# Fitting a nanobody to a cysteine-rich nuclear receptor surface

The target, a nuclear receptor domain-containing protein from Bilateria, poses a problem of mixed chemistry. Its site spans short helices and cysteine-rich loops, where small nonpolar residues lie among charged side chains and exposed backbone. A binder must cover the former without leaving the polar groups buried and unpaired. All structures and binding effects described here are computed predictions, not measurements.

Target sequence: MPLENDACDLPTACCPVCGDKVSGYHYGLPTCESCKGFFKRTVQNKKEYHCTDTGACTIDRVHRKRCAHCRFQKCLSVGMRTEGISFL

Starting nanobody: QVQLVESGGGLVQAGGSLRLSCAASGSSFYYYYDGWYRQAPGKQRELVATIYHRIPPYYADSVKGRFTISRDNAKNTVYLQMNSLKPEDTAVYYCRHETVYGYMAYDYWGQGTQVTVSS

Numbering is sequential along each chain rather than by an antibody convention. Mutations are always in the binder, and each variant is compared with the current lead, initially the starting nanobody.

At the outset, binder Y33, T50 and Y58 gather around target S77, and binder E98 forms a salt bridge with target K74. Framework residues Q44 and R45 hydrogen-bond to the backbone of the target's C51–T54 stretch, while CDR3 reaches toward target D20 and R61.

## Y52E and T99H

Together, Y52E and T99H are predicted to diminish binding sharply. Y52 in CDR2 rests on target P16, whereas T99 in CDR3 has no lasting contact. The variant cannot be placed reliably, so its contacts are unknown. A carboxylate is plausibly a poor substitute for a ring beside proline, though H99 may also contribute.

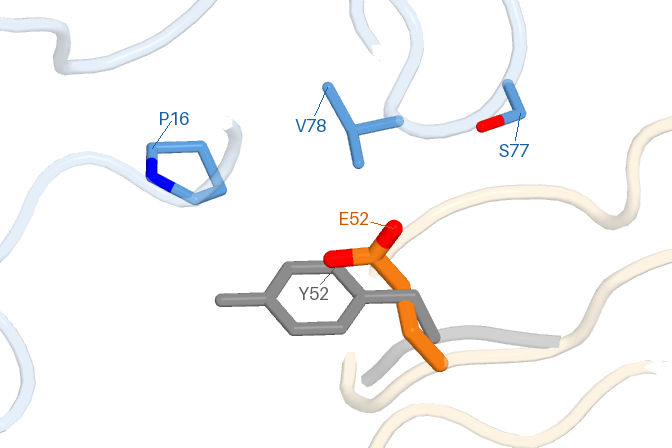
Y52E overlaid on the earlier pose near target P16, S77 and V78, with the old side chain gray, the new one orange and target residues blue. Dashes in these pictures mark polar contacts in a single prediction; a bond that most other predictions lack is treated as absent in the text.

## H53R and G102H

The variant with H53R and G102H outperforms the current lead in silico and replaces it. Neither original residue holds a contact. R53 in CDR2 now grazes target T12, and H102 in CDR3 grazes target C8, D9, C14 and G19. The pose shifts: binder Y52 gains target V78, V100 gains C18, and Y103 forms a backbone hydrogen bond with G19, while M104 leaves V62. The benefit may come from this resettling rather than from either light touch.

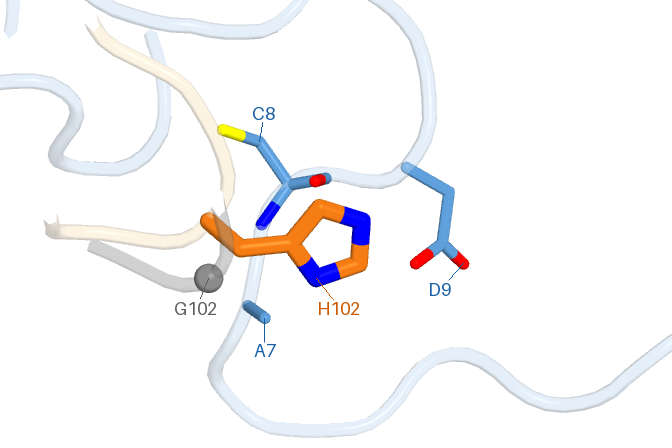
G102H beside target A7, C8 and D9.

## S28H, Y32W and A105L

Combining S28H, Y32W and A105L is predicted to boost binding greatly, and all three are carried forward. Position 28 stays clear of the target. Also in CDR1, W32 lies against target C14 and P16, where tyrosine had no stable contact. In CDR3, position 105 trades a backbone hydrogen bond to target D60 for leucine packing against C18 and G19.

The pose shifts again, moving binder V100 onto target C14 and Y103 onto C8 and C14, at the cost of their earlier contacts with C18 and G19. Better nonpolar coverage of this loop is a likely explanation, although no mutation is tested alone.

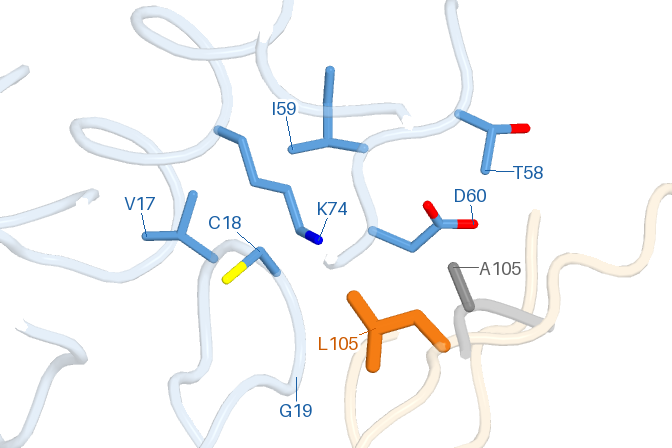
A105L among target V17, C18, G19 and D60.

## Y52G and D107S

The pair Y52G and D107S is computed to be unfavorable. Glycine gives up the tyrosine's contacts with target P16 and V78, and serine in CDR3 loses the aspartate's hydrogen bond to target T58. Binder I55 moves onto P16, but apparently cannot make up the deficit.

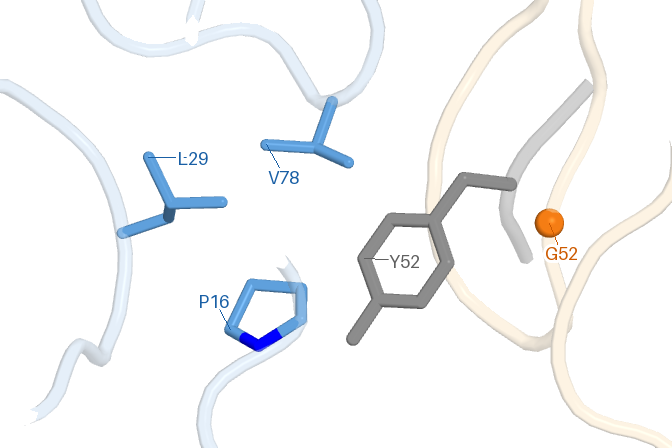
Y52G near target P16, L29 and V78.

## Y30R, Y33G and Y103L

With Y30R, Y33G and Y103L, the variant underperforms badly in silico. Position 30 in CDR1 only skims the target's N-terminal region before and after. G33 forfeits the ring's packing against target K74, S77 and V78, along with its hydrogen bond to S77. L103 keeps target D20 and a backbone bond to R61 but loses C8, C14 and K21. Removing these broad aromatic surfaces probably accounts for much of the decline.

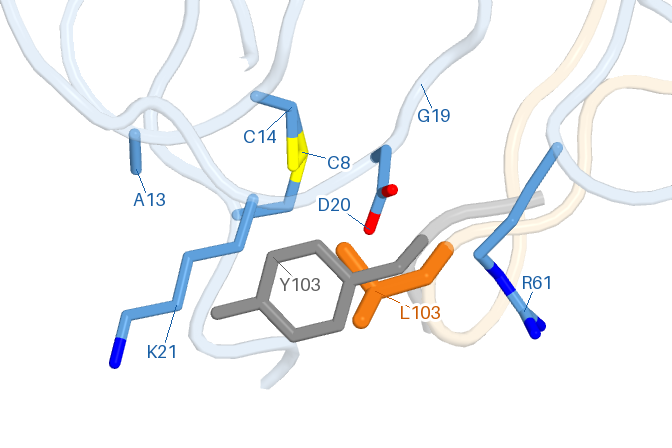
Y103L beside target C8, C14, D20, K21 and R61.

## V100P and Y101R

V100P with Y101R is computed to be favorable, and this variant becomes the current lead. P100 keeps the valine's contact with target C14 but not with C8, which R101 brushes where tyrosine made no lasting contact. These contacts do not explain the gain. Proline may stiffen CDR3 in a useful shape, and arginine may suit the acidic target residues nearby.

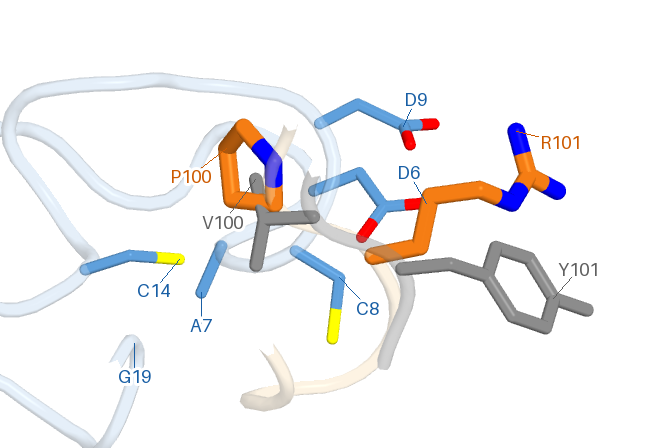
V100P and Y101R near target D6, C8, D9 and C14.

## W32Y, Y58N and M104R

A large drop in predicted binding follows W32Y, Y58N and M104R. In the current lead, W32 spans target P11, C14 and P16, but tyrosine reaches only P11. N58 in CDR2 keeps target S77 and loses L76. M104 lies along target D60, R61 and V62, whereas arginine merely grazes G19 and R61, whose like charge may repel it. Each position loses packing, so the cause may be shared.

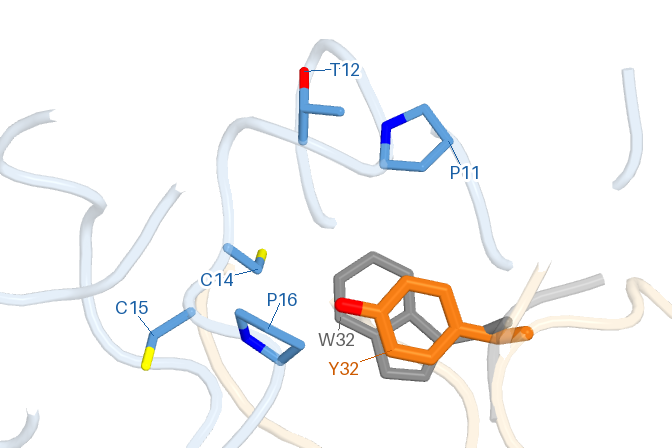
W32Y facing target P11, C14 and P16.

## T50Y and R96M

T50Y and R96M together are computed to be strongly unfavorable. In the current lead, T50 in CDR2 hydrogen-bonds to the backbone of target S77, and R96 in CDR3 to that of A56 and C57. No dependable binding geometry emerges for the variant. Methionine cannot replace arginine's hydrogen-bond donors, and tyrosine may be too bulky for the threonine's space.

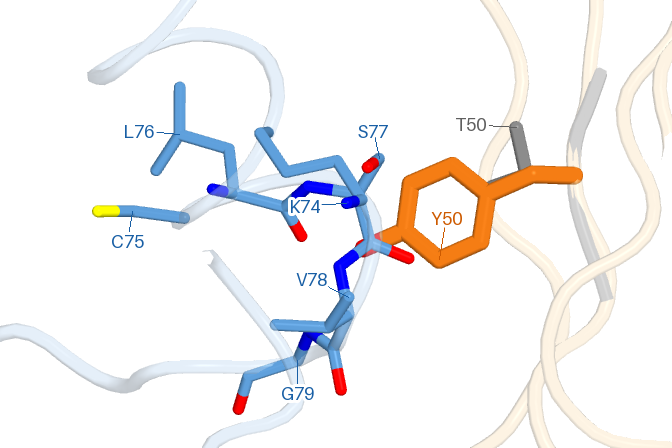
T50Y overlaid on the earlier pose beside target L76, S77 and V78.

## Y33S and Y58Q

The Y33S and Y58Q variant underperforms by a wide margin in silico. Serine retains a hydroxyl but none of Y33's contacts, presumably because it is too short. Q58 leaves target L76 and touches S77, V78 and G79. Binder L47 also loses target Q73, and R96 loses its bond to C57, suggesting that the interface loosens beyond the mutated sites.

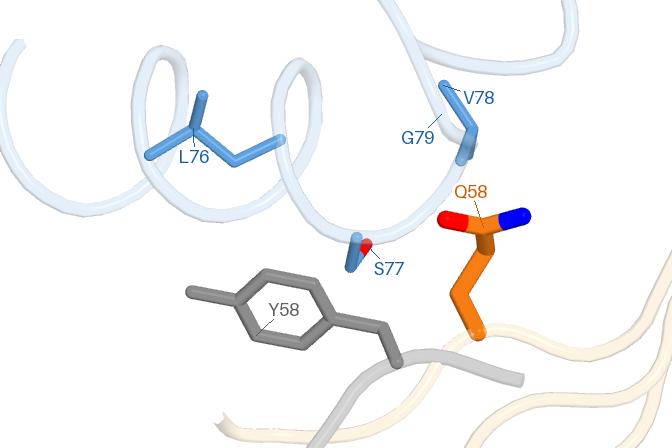
Y58Q along target L76, S77, V78 and G79.

## Y30S, P100I and L105F

Introducing Y30S, P100I and L105F is predicted to diminish binding. Position 30 remains out of contact. I100 adds target C8 and G19 to C14, and F105 adds P16 and V17 to C18 and G19. Elsewhere, binder R45 loses its packing with target A56, and M104 with R61. Wider local contact is evidently not enough, perhaps because the extra bulk or the loss of proline disturbs CDR3.

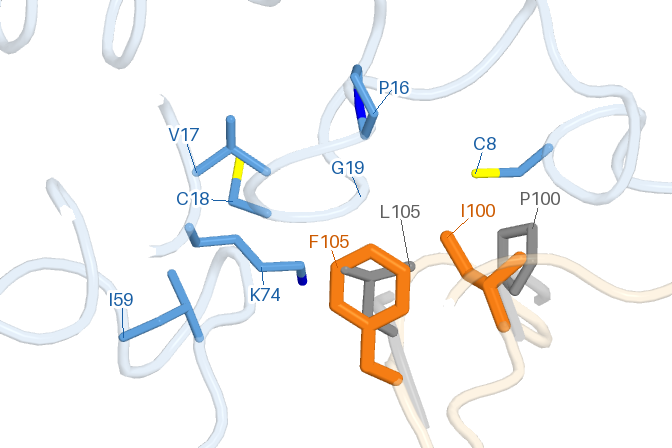
L105F and P100I near target C8, P16, V17, C18 and G19.

## Y30M, R96S and R101Y

Y30M, R96S and R101Y are jointly predicted to diminish binding severely. The variant's position on the target is uncertain. Of the replaced residues, Y30 makes no lasting contact and R101 only brushes target C8, while R96 bonds to the backbone of target A56 and C57. Serine probably cannot reach that far, making R96S the likeliest cause.

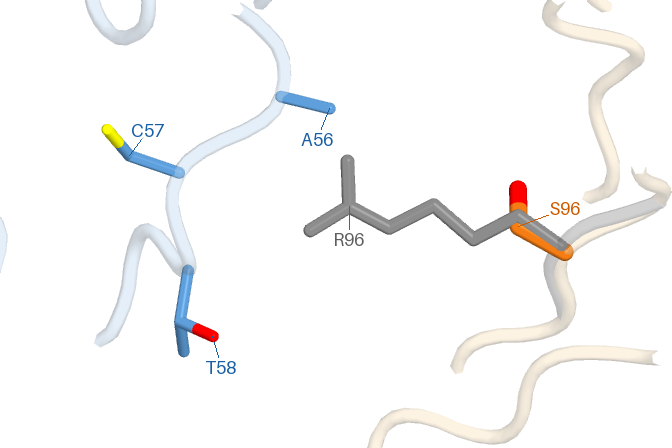
R96S overlaid on the earlier pose near target A56, C57 and T58.

## W32Y and L105S

In silico, the combination of W32Y and L105S underperforms heavily. Y32 holds none of the tryptophan's contacts. S105 abandons target C18 and G19 for the backbone bond to D60 that alanine once made. The pose shifts, and binder R45, L47 and P100 lose packing too. This near reversal of earlier mutations supports the importance of W32 and L105, without separating their roles.

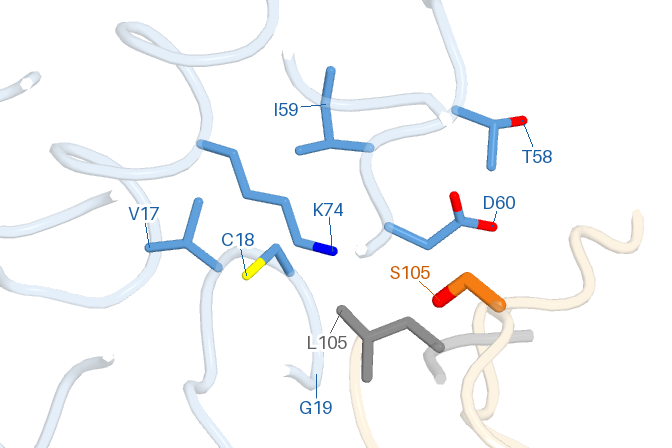
L105S among target C18, G19 and D60.

## Y33F, Y103F and M104F

Y33F, Y103F and M104F leave predicted binding essentially unchanged, and the current lead is retained. F33 preserves the packing against target K74, S77 and V78 without the hydrogen bond, and binder T50 also loses its bond to S77. F103 keeps target C14 and K21, exchanging A7, C8 and D20 for A13. F104 keeps target R61 and V62 but not D60. Unless opposing effects cancel, the rings at 33 and 103 matter more than their hydroxyls.

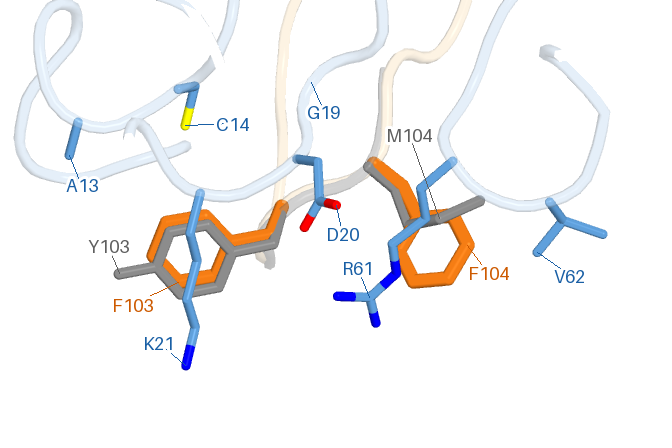
Y103F and M104F beside target A13, C14, K21, R61 and V62.

## W32R and Y103R

The double substitution W32R and Y103R is computed to be highly unfavorable. R32 loses target P11, C14 and P16, and R103 retains only C8. Binder Y31 picks up P11, but P100 leaves target C14 and R96 loses its bond to C57. Flexible, charged chains seem unable to cover this patch as rings do.

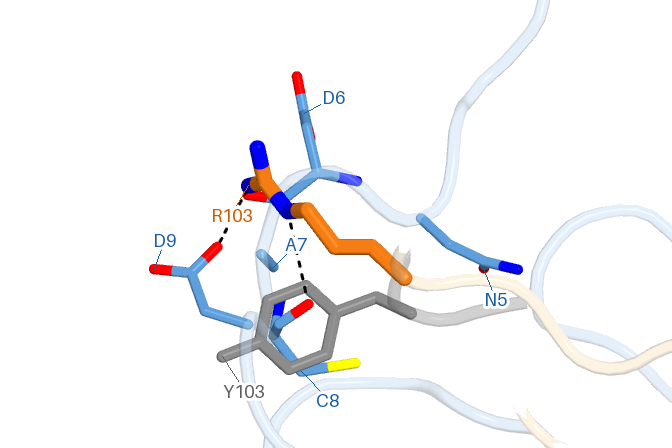
Y103R near target D6, A7, C8 and D9, with the old binder laid onto the new pose.

## Y30N, Y33Q and E98Y

Predicted binding falls steeply with Y30N, Y33Q and E98Y. The modelled complex is too uncertain to show new contacts. Y30 has none to lose, but Y33 and CDR3's E98 both engage target K74 in the current lead. Removing the ring and the salt bridge together plausibly leaves that lysine poorly accommodated.

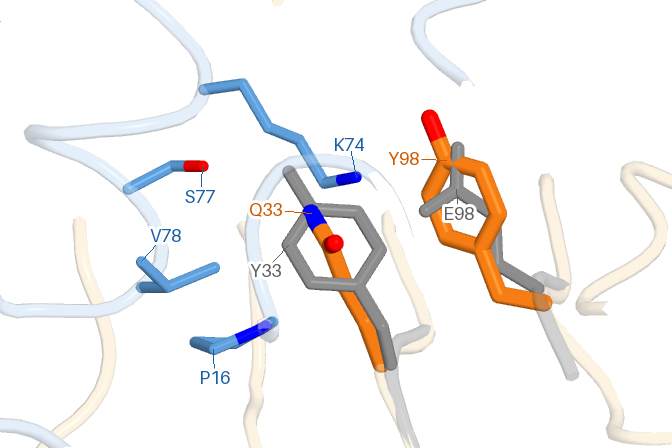
Y33Q and E98Y overlaid on the earlier pose near target K74, S77 and V78.

## Y33I, E98Q and D107R

The variant carrying Y33I, E98Q and D107R underperforms markedly in silico. It finds no trustworthy placement. Isoleucine lacks Y33's flat face, and glutamine keeps E98's shape without the charge that pairs with target K74. D107 by now only grazes target T58, but reversing its charge could add to the penalty.

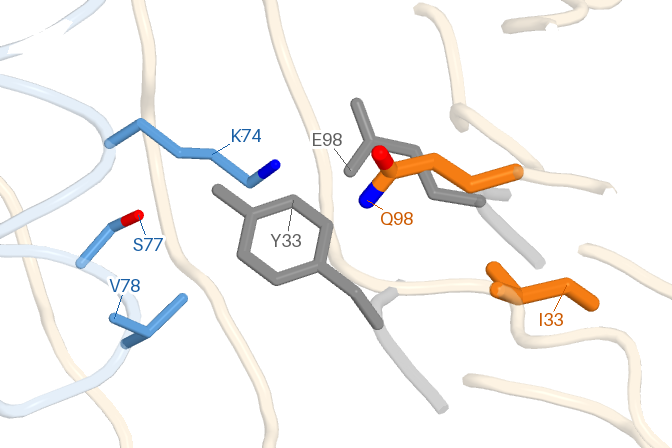
Y33I and E98Q overlaid on the earlier pose beside target K74, S77 and V78.

## I55S, Y58E and L105R

I55S, Y58E and L105R are computed to be very unfavorable as a set. Their contacts cannot be assigned with confidence. In the current lead, I55 in CDR2 meets target L29, Y58 meets L76 and S77, and L105 meets C18 and G19. Polar or charged replacements would probably pay to shed water at these largely nonpolar sites and gain little in return.

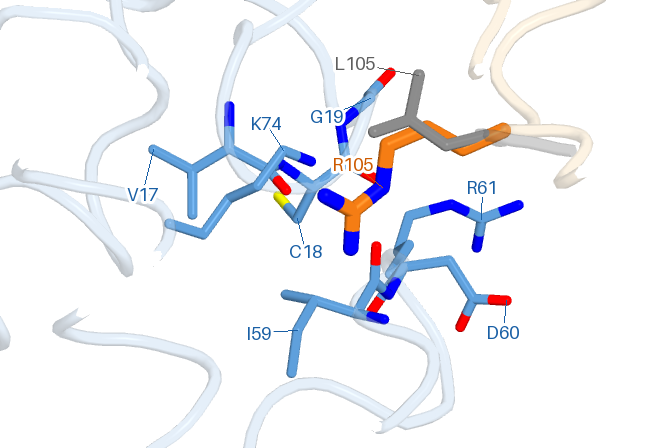
L105R overlaid on the earlier pose near target C18, G19, R61 and K74.

## What this target wants from a binder

The best design carries S28H, Y32W, H53R, V100P, Y101R, G102H and A105L. It far outperforms the starting nanobody in silico, and its interface is predicted with confidence.

Final sequence: QVQLVESGGGLVQAGGSLRLSCAASGSHFYYWYDGWYRQAPGKQRELVATIYRRIPPYYADSVKGRFTISRDNAKNTVYLQMNSLKPEDTAVYYCRHETPRHYMLYDYWGQGTQVTVSS

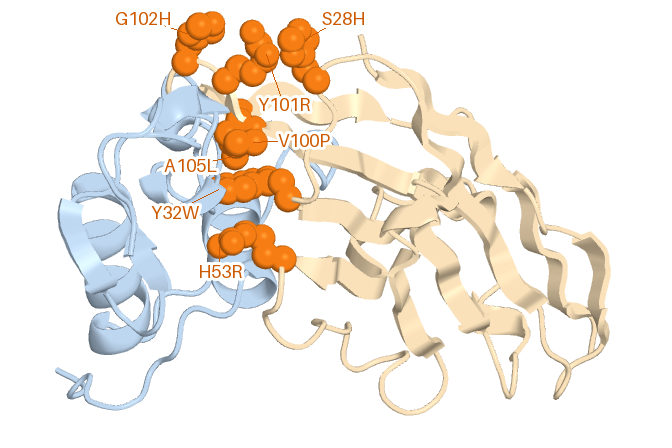
The final complex, with the target pale blue, the binder pale orange and side chains that differ from the start as orange spheres.

Because mutations are tested in groups, preferences at single positions remain inferences. Over the target's cysteine-rich loop, the predictions favor nonpolar coverage: tryptophan at binder position 32 against P11, C14 and P16, leucine at 105 against C18 and G19, and proline at 100 and an aromatic ring at 103 against C14. Along the target's K74–V78 helix, they favor rings at binder positions 33, 52 and 58. Phenylalanine appears tolerated at 33, 103 and 104.

The favored polar groups have specific partners: binder E98 with target K74, R96 with the backbone of A56 and C57, and the untested framework residues Q44 and R45 with the C51–T54 backbone.

The predictions argue against shrinking the interface aromatics, placing charge on the nonpolar contacts, or removing R96 or E98. Extra bulk at 50, 100 or 105 also warrants caution, since touching more of the target does not by itself improve predicted binding.